# Designing a minibinder against a Listeria calcineurin-like phosphoesterase domain-containing protein

Target sequence: MKQWFISDTHYWHANILEFCNRKRMFADEKEMTERMVANWNAVVADDDIVYHCGDFSFGKSRVYTSLIISQLKGKIVLVKGNHDSSKDMRWLQNVYAPTKLEIVDAYRFKLHKQLLYLSHFPLEIGNCPNMWNVSGHVHDKPNTHIDQINVGCDSAFYASVVADENFGRPISATELLAEVARRS

Starting minibinder, 69 residues: MLSEEERAFILREARRARTLAEKQAAFGRFLQHIAEKDDGEGLEAISDEQLERIRRVIEGLAPESALEQ

The site is mostly helical. The target's Val63, Tyr64, Leu67, Trp91 and Val95 offer nonpolar surface, bordered by charged residues such as Glu29, Lys30, Lys60 and Arg62. The binder meets it mainly with its second, third and fourth helices.

All structures and binding effects described here come from computation rather than measurement. Each variant is built from the best design so far, the incumbent, and compared with it. Substitutions are always in the binder.

## Gln32Phe and Asp48His

What happens when Gln32Phe in helix 2 is paired with Asp48His in helix 4?

Prediction: The pair is predicted to weaken binding greatly. In the incumbent, Gln32 hydrogen-bonds to the target's Gln71, and Asp48 forms a salt bridge with its Arg62. Phenylalanine cannot make that hydrogen bond, and histidine lacks the negative charge. The variant has no reliable modelled placement, and either substitution could be responsible.

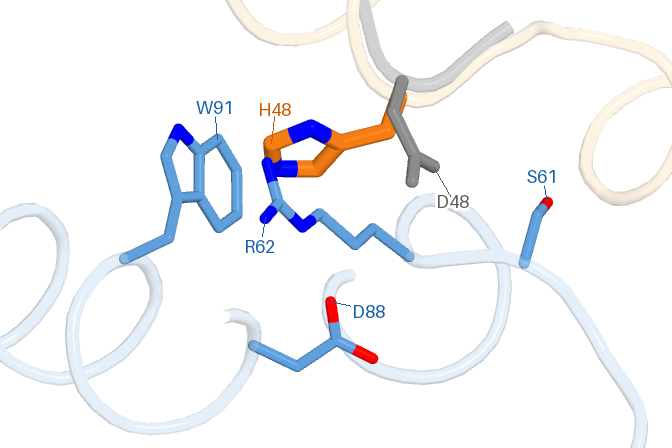
Asp48His, overlaid on the earlier pose near Arg62, Asp88 and Trp91, with the old side chain gray, the new one orange and target residues blue. The close-ups each come from a single predicted structure, whose polar contacts are dashed; the text goes by what most predictions agree on, which may be fewer bonds.

## Asp39Phe and Arg55Phe

How does the binder fare with Asp39Phe in a loop and Arg55Phe in helix 4?

Prediction: Predicted affinity falls sharply, and the binder shifts position. Asp39's salt bridge with the target's Lys30 disappears, while Phe39 only grazes its Leu67. Arg55 rests on the target's Val95, but Phe55 finds no lasting contact in the shifted pose. This variant alone cannot separate the two effects.

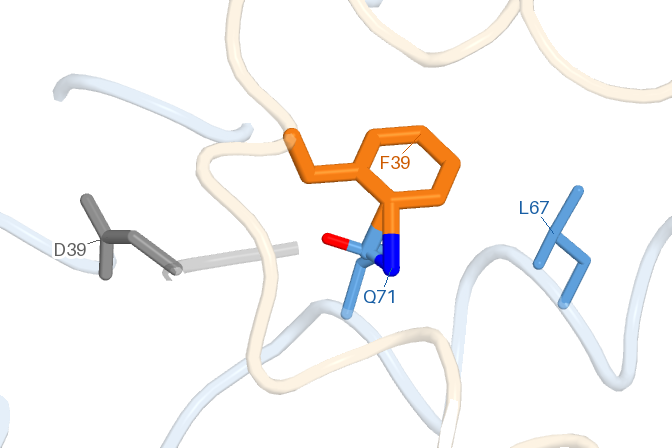
Asp39Phe near the target's Leu67 and Gln71, with the old binder overlaid on the new pose.

## Phe27Gly and Leu31Phe

What do Phe27Gly and Leu31Phe, both in helix 2, do together?

Prediction: They are predicted to weaken binding severely. Phe27 lies against the target's Val95, and Leu31 against its Ser66 and Leu67. Glycine removes a side chain and tends to destabilize helices, while phenylalanine may crowd leucine's space. These explanations are tentative, since no dependable bound arrangement emerges.

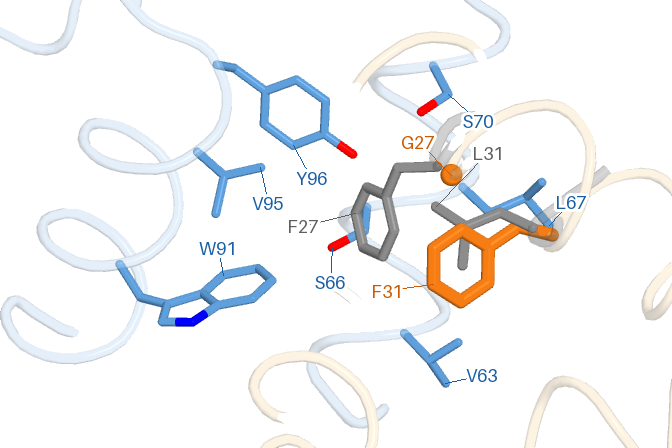
Phe27Gly and Leu31Phe, overlaid on the earlier pose near the target's Ser66, Leu67, Trp91 and Val95.

## Asp48Glu

What is the effect of Asp48Glu, a longer acid in helix 4?

Prediction: Predicted affinity stays about level. Glu48 keeps the salt bridge with the target's Arg62 and remains near its similarly charged Asp88. A hydrogen bond to Arg62's backbone is lost, while others appear elsewhere, including from the binder's Gln24. Either acid seems to serve, and the starting design remains the incumbent.

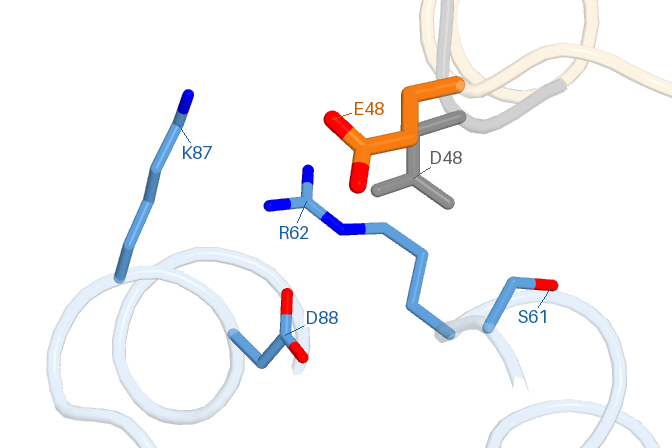
Asp48Glu beside the target's Arg62, Lys87 and Asp88.

## Arg55Phe

What does Arg55Phe do by itself?

Prediction: It is predicted to strengthen binding, and this variant becomes the incumbent. Both side chains lie on the target's Val95, but an uncharged ring probably suits that nonpolar surface better. The binder's Glu52 also trades a hydrogen bond to the target's Trp91 for packing against it. The earlier double variant's decline now points to Asp39Phe, alone or in combination.

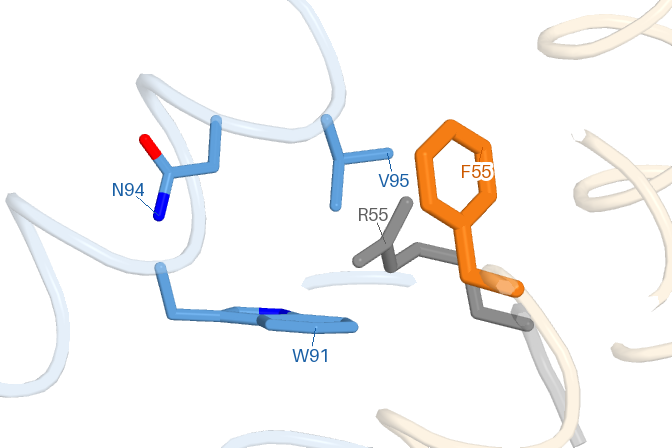
Arg55Phe near the target's Trp91, Asn94 and Val95.

## Glu68Leu

Does Glu68Leu, in helix 5, change anything?

Prediction: Predicted affinity is essentially unchanged. Neither side chain makes lasting contact with the target, so the added nonpolar surface apparently has nothing to cover. The incumbent keeps Glu68.

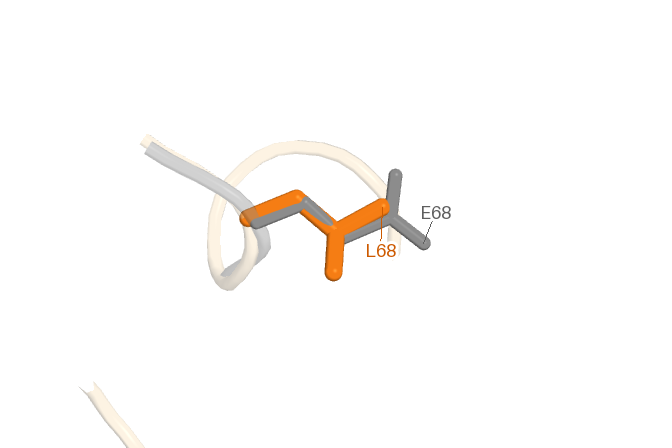
Glu68Leu, with no target residue near enough to be drawn.

## Phe27Ile and Gln32Arg

What follows from Phe27Ile with Gln32Arg in helix 2?

Prediction: Predicted affinity drops steeply. The incumbent's Phe27 nestles against the target's Trp91, Val95 and Tyr96, whereas Ile27 only brushes Val95 and Tyr96. Arg32 expands on glutamine's role, hydrogen-bonding to the target's Ser70 and lying along Leu67 and Gln71. Losing the ring is the likelier cause, though neither substitution is isolated.

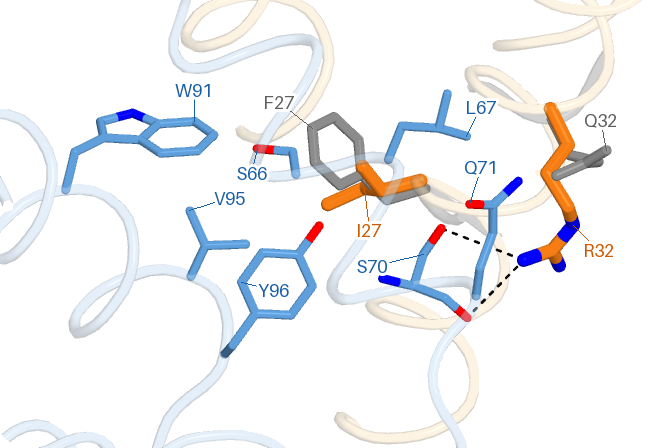
Phe27Ile and Gln32Arg near the target's Ser70, Gln71, Trp91, Val95 and Tyr96.

## Gly40Arg and Glu44Asn

How do Gly40Arg and Glu44Asn in helix 3 affect binding?

Prediction: Predicted affinity rises, and both substitutions enter the incumbent. Gly40 has no steady partner, but Arg40 forms a salt bridge with the target's Glu29 and hydrogen-bonds to its Trp12 backbone. Asn44 preserves glutamate's hydrogen bond to the target's Tyr64 and adds one from its own backbone to the target's Lys60. Both plausibly help secure the helix, but their shares are unknown.

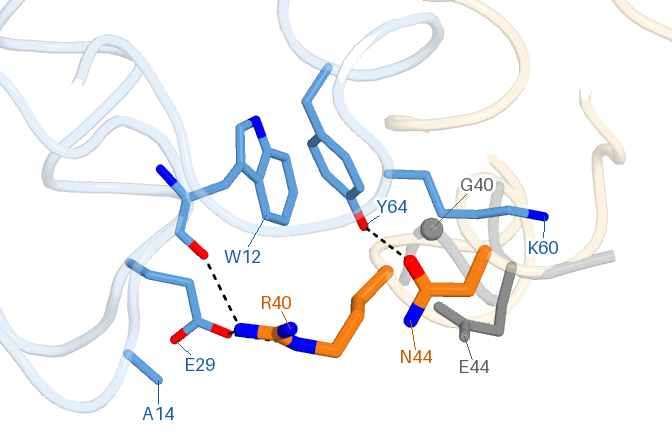
Gly40Arg and Glu44Asn near the target's Trp12, Glu29, Lys60 and Tyr64, with the old binder overlaid on the new pose.

## Glu52Asp

What comes of Glu52Asp, a shorter acid in helix 4?

Prediction: There is no appreciable change in predicted affinity. Like Glu52, Asp52 hydrogen-bonds to the target's Trp91, and it also leans against that residue. Elsewhere, the binder's Ile46 loses contact with the target's Val63. Either length seems able to reach the tryptophan, and Glu52 stays.

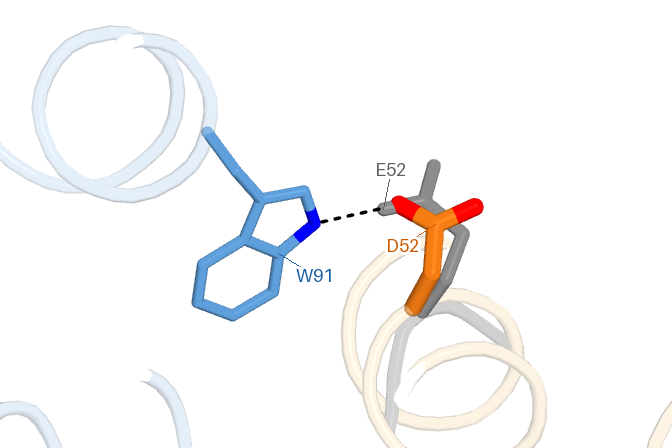
Glu52Asp beside the target's Trp91.

## Phe27Glu

How does the interface respond to Phe27Glu in helix 2?

Prediction: This substitution is predicted to weaken binding greatly. Phe27 now sits against the target's Ser66 and Trp91, while Glu27 scarcely reaches its Val95. The binder moves, and its Gln32 and Ala35 lose contacts. A charged side chain probably cannot replace the ring on this largely nonpolar patch, consistent with the declines in the glycine and isoleucine variants.

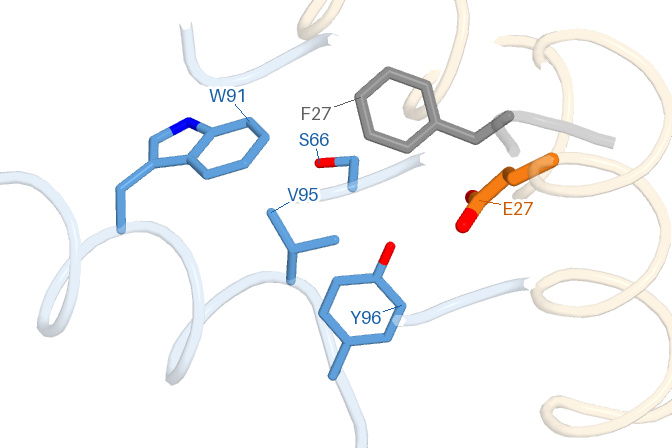
Phe27Glu near the target's Ser66, Trp91, Val95 and Tyr96.

## Leu43Phe and Phe55Leu

What if Leu43Phe in helix 3 accompanies Phe55Leu in helix 4?

Prediction: Predicted affinity falls a long way. Leu43 fits among the target's Trp12, Val63, Tyr64 and Leu67, and Phe43 keeps all but Trp12. Leu55 still touches the target's Val95, as Phe55 does. Several helix 2 contacts also vanish. Shape may matter as much as nonpolar character, but the loss cannot be assigned to one position.

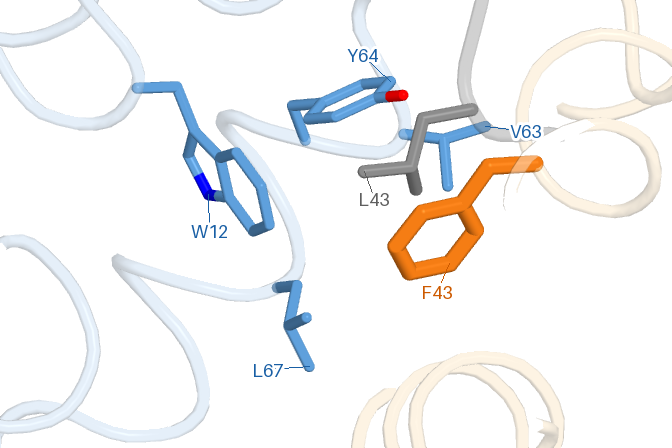
Leu43Phe among the target's Trp12, Val63, Tyr64 and Leu67.

## Asn44Phe

What does Asn44Phe in helix 3 bring?

Prediction: It brings a large fall in predicted affinity. Asn44 hydrogen-bonds to the target's Tyr64 and, through its backbone, to the target's Lys60. A bulky ring without a polar group may disrupt that arrangement, although the variant's placement is too uncertain to show how.

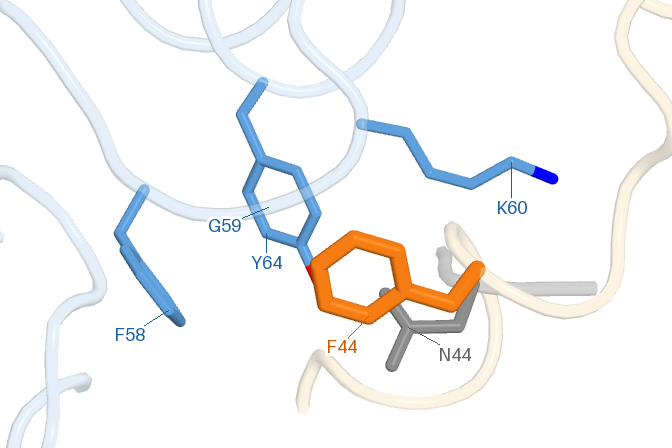
Asn44Phe, overlaid on the earlier pose near the target's Phe58, Lys60 and Tyr64.

## Leu31Met

How does Leu31Met in helix 2 compare with the incumbent?

Prediction: It is predicted to weaken binding substantially. Leu31 contacts the target's Ser66 and Leu67, while Met31 contacts its Val63 and Leu67. Leucine's branched shape may fit better, but so modest a change in contacts does not explain the size of the loss.

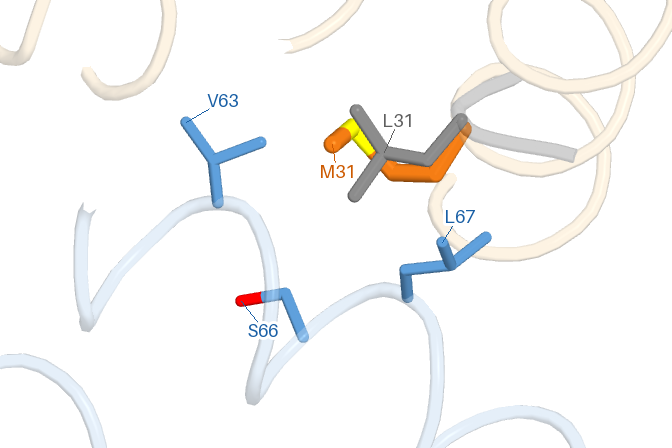
Leu31Met near the target's Val63, Ser66 and Leu67.

## Leu43Arg

What happens with Leu43Arg in helix 3?

Prediction: Predicted affinity falls heavily. Arg43 keeps none of leucine's contacts with the target's Trp12, Val63, Tyr64 and Leu67, and the binder settles into a different position. Burying a charge in that nonpolar cluster is probably too costly.

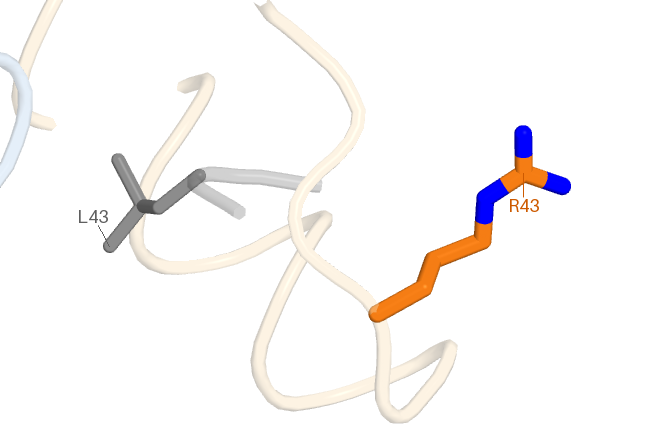
Leu43Arg, with the old binder overlaid on the new pose and no target residue near enough to be drawn.

## Leu43Met

And what about Leu43Met at the same position?

Prediction: This is predicted to weaken binding, though less than arginine. Met43 retains the target's Trp12, Val63 and Tyr64 but loses Leu67. The binder's Phe27, Gln32 and Ala35 also lose contacts, despite gains elsewhere. Methionine seems to supply suitable chemistry without leucine's fit, so Leu43 stays.

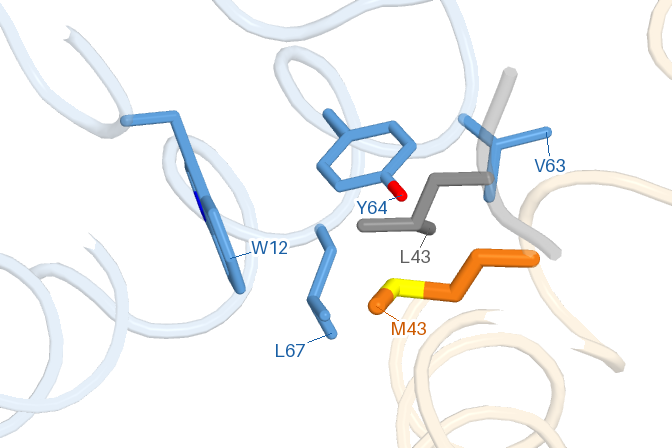
Leu43Met among the target's Trp12, Val63, Tyr64 and Leu67.

## Gln24Arg and Glu59Phe

What results from Gln24Arg in helix 2 with Glu59Phe in helix 4?

Prediction: The pair is predicted to strengthen binding and joins the incumbent. Gln24 lies on the target's Tyr96 and hydrogen-bonds to its Val95 backbone. Arg24 keeps both contacts and adds hydrogen bonds to the target's Thr99 and the backbones of Tyr96 and Ala97, a role suited to its long reach and multiple donors.

Phe59 only skims the target's Val95, where Glu59 has no steady contact, and the binder's Phe55 gains contact with the target's Trp91. Arginine looks the likelier contributor, but it is not tested alone.

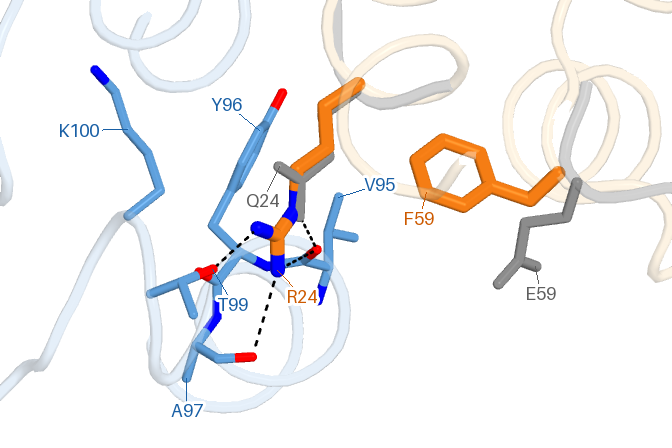
Gln24Arg and Glu59Phe near the target's Val95, Tyr96, Ala97 and Thr99.

## Arg24Thr and Arg40Val

What do Arg24Thr in helix 2 and Arg40Val in helix 3 do together?

Prediction: Predicted affinity falls, and both arginines stay. Thr24 retains only the packing on the target's Tyr96 and the hydrogen bond to its Val95 backbone. Val40 touches the target's Lys30 but gives up Glu29 and Trp12. The binder's Asp39 regains its salt bridge with Lys30, apparently too little to compensate. Either shortened side chain could account for the decline.

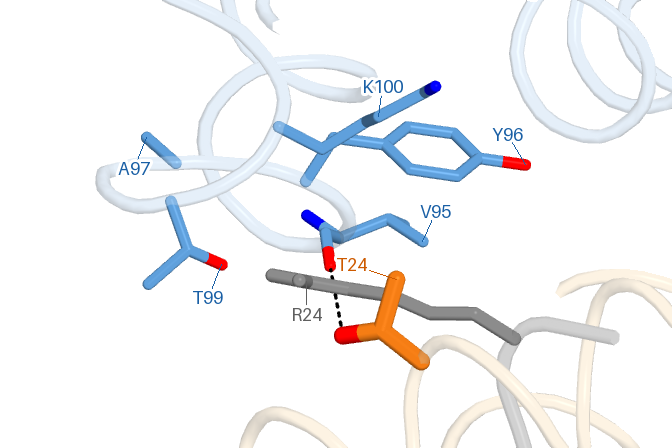
Arg24Thr near the target's Val95, Tyr96, Ala97 and Thr99.

## What this target wants from a binder

The best design carries Gln24Arg, Gly40Arg, Glu44Asn, Arg55Phe and Glu59Phe. Its predicted affinity is far above that of the starting design, and its interface is modelled with confidence.

Final sequence: MLSEEERAFILREARRARTLAEKRAAFGRFLQHIAEKDDREGLNAISDEQLERIFRVIFGLAPESALEQ

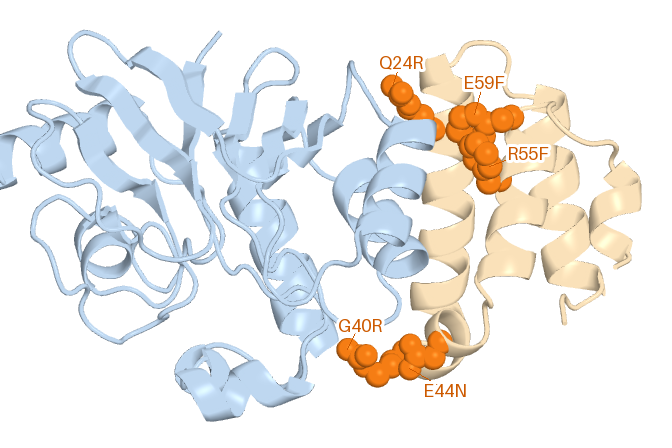
The final complex, with the target pale blue, the binder pale orange and the side chains that differ from the start as orange spheres.

The predictions favor a closely fitted nonpolar core. On the binder, that means phenylalanine at 27 and 55 around the target's Trp91 and Val95, leucine at 31 against its Ser66 and Leu67, and leucine at 43 among its Trp12, Val63, Tyr64 and Leu67. The binder's Ala35, Ile46 and Leu51 add packing but are never varied.

Around that core, they favor polar side chains with specific partners: arginine at 24 for the target's backbone from Val95 to Ala97, arginine at 40 for its Glu29, and asparagine at 44 for its Tyr64. Support for these choices comes mostly from paired substitutions. Either acid serves at 48, facing the target's Arg62, and at 52, facing its Trp91.

The predictions argue against glutamate at 27, arginine at 43, methionine in place of Leu31 or Leu43, and phenylalanine at 44 and probably 39. Adding nonpolar surface away from the target, as at 68, brings no predicted gain.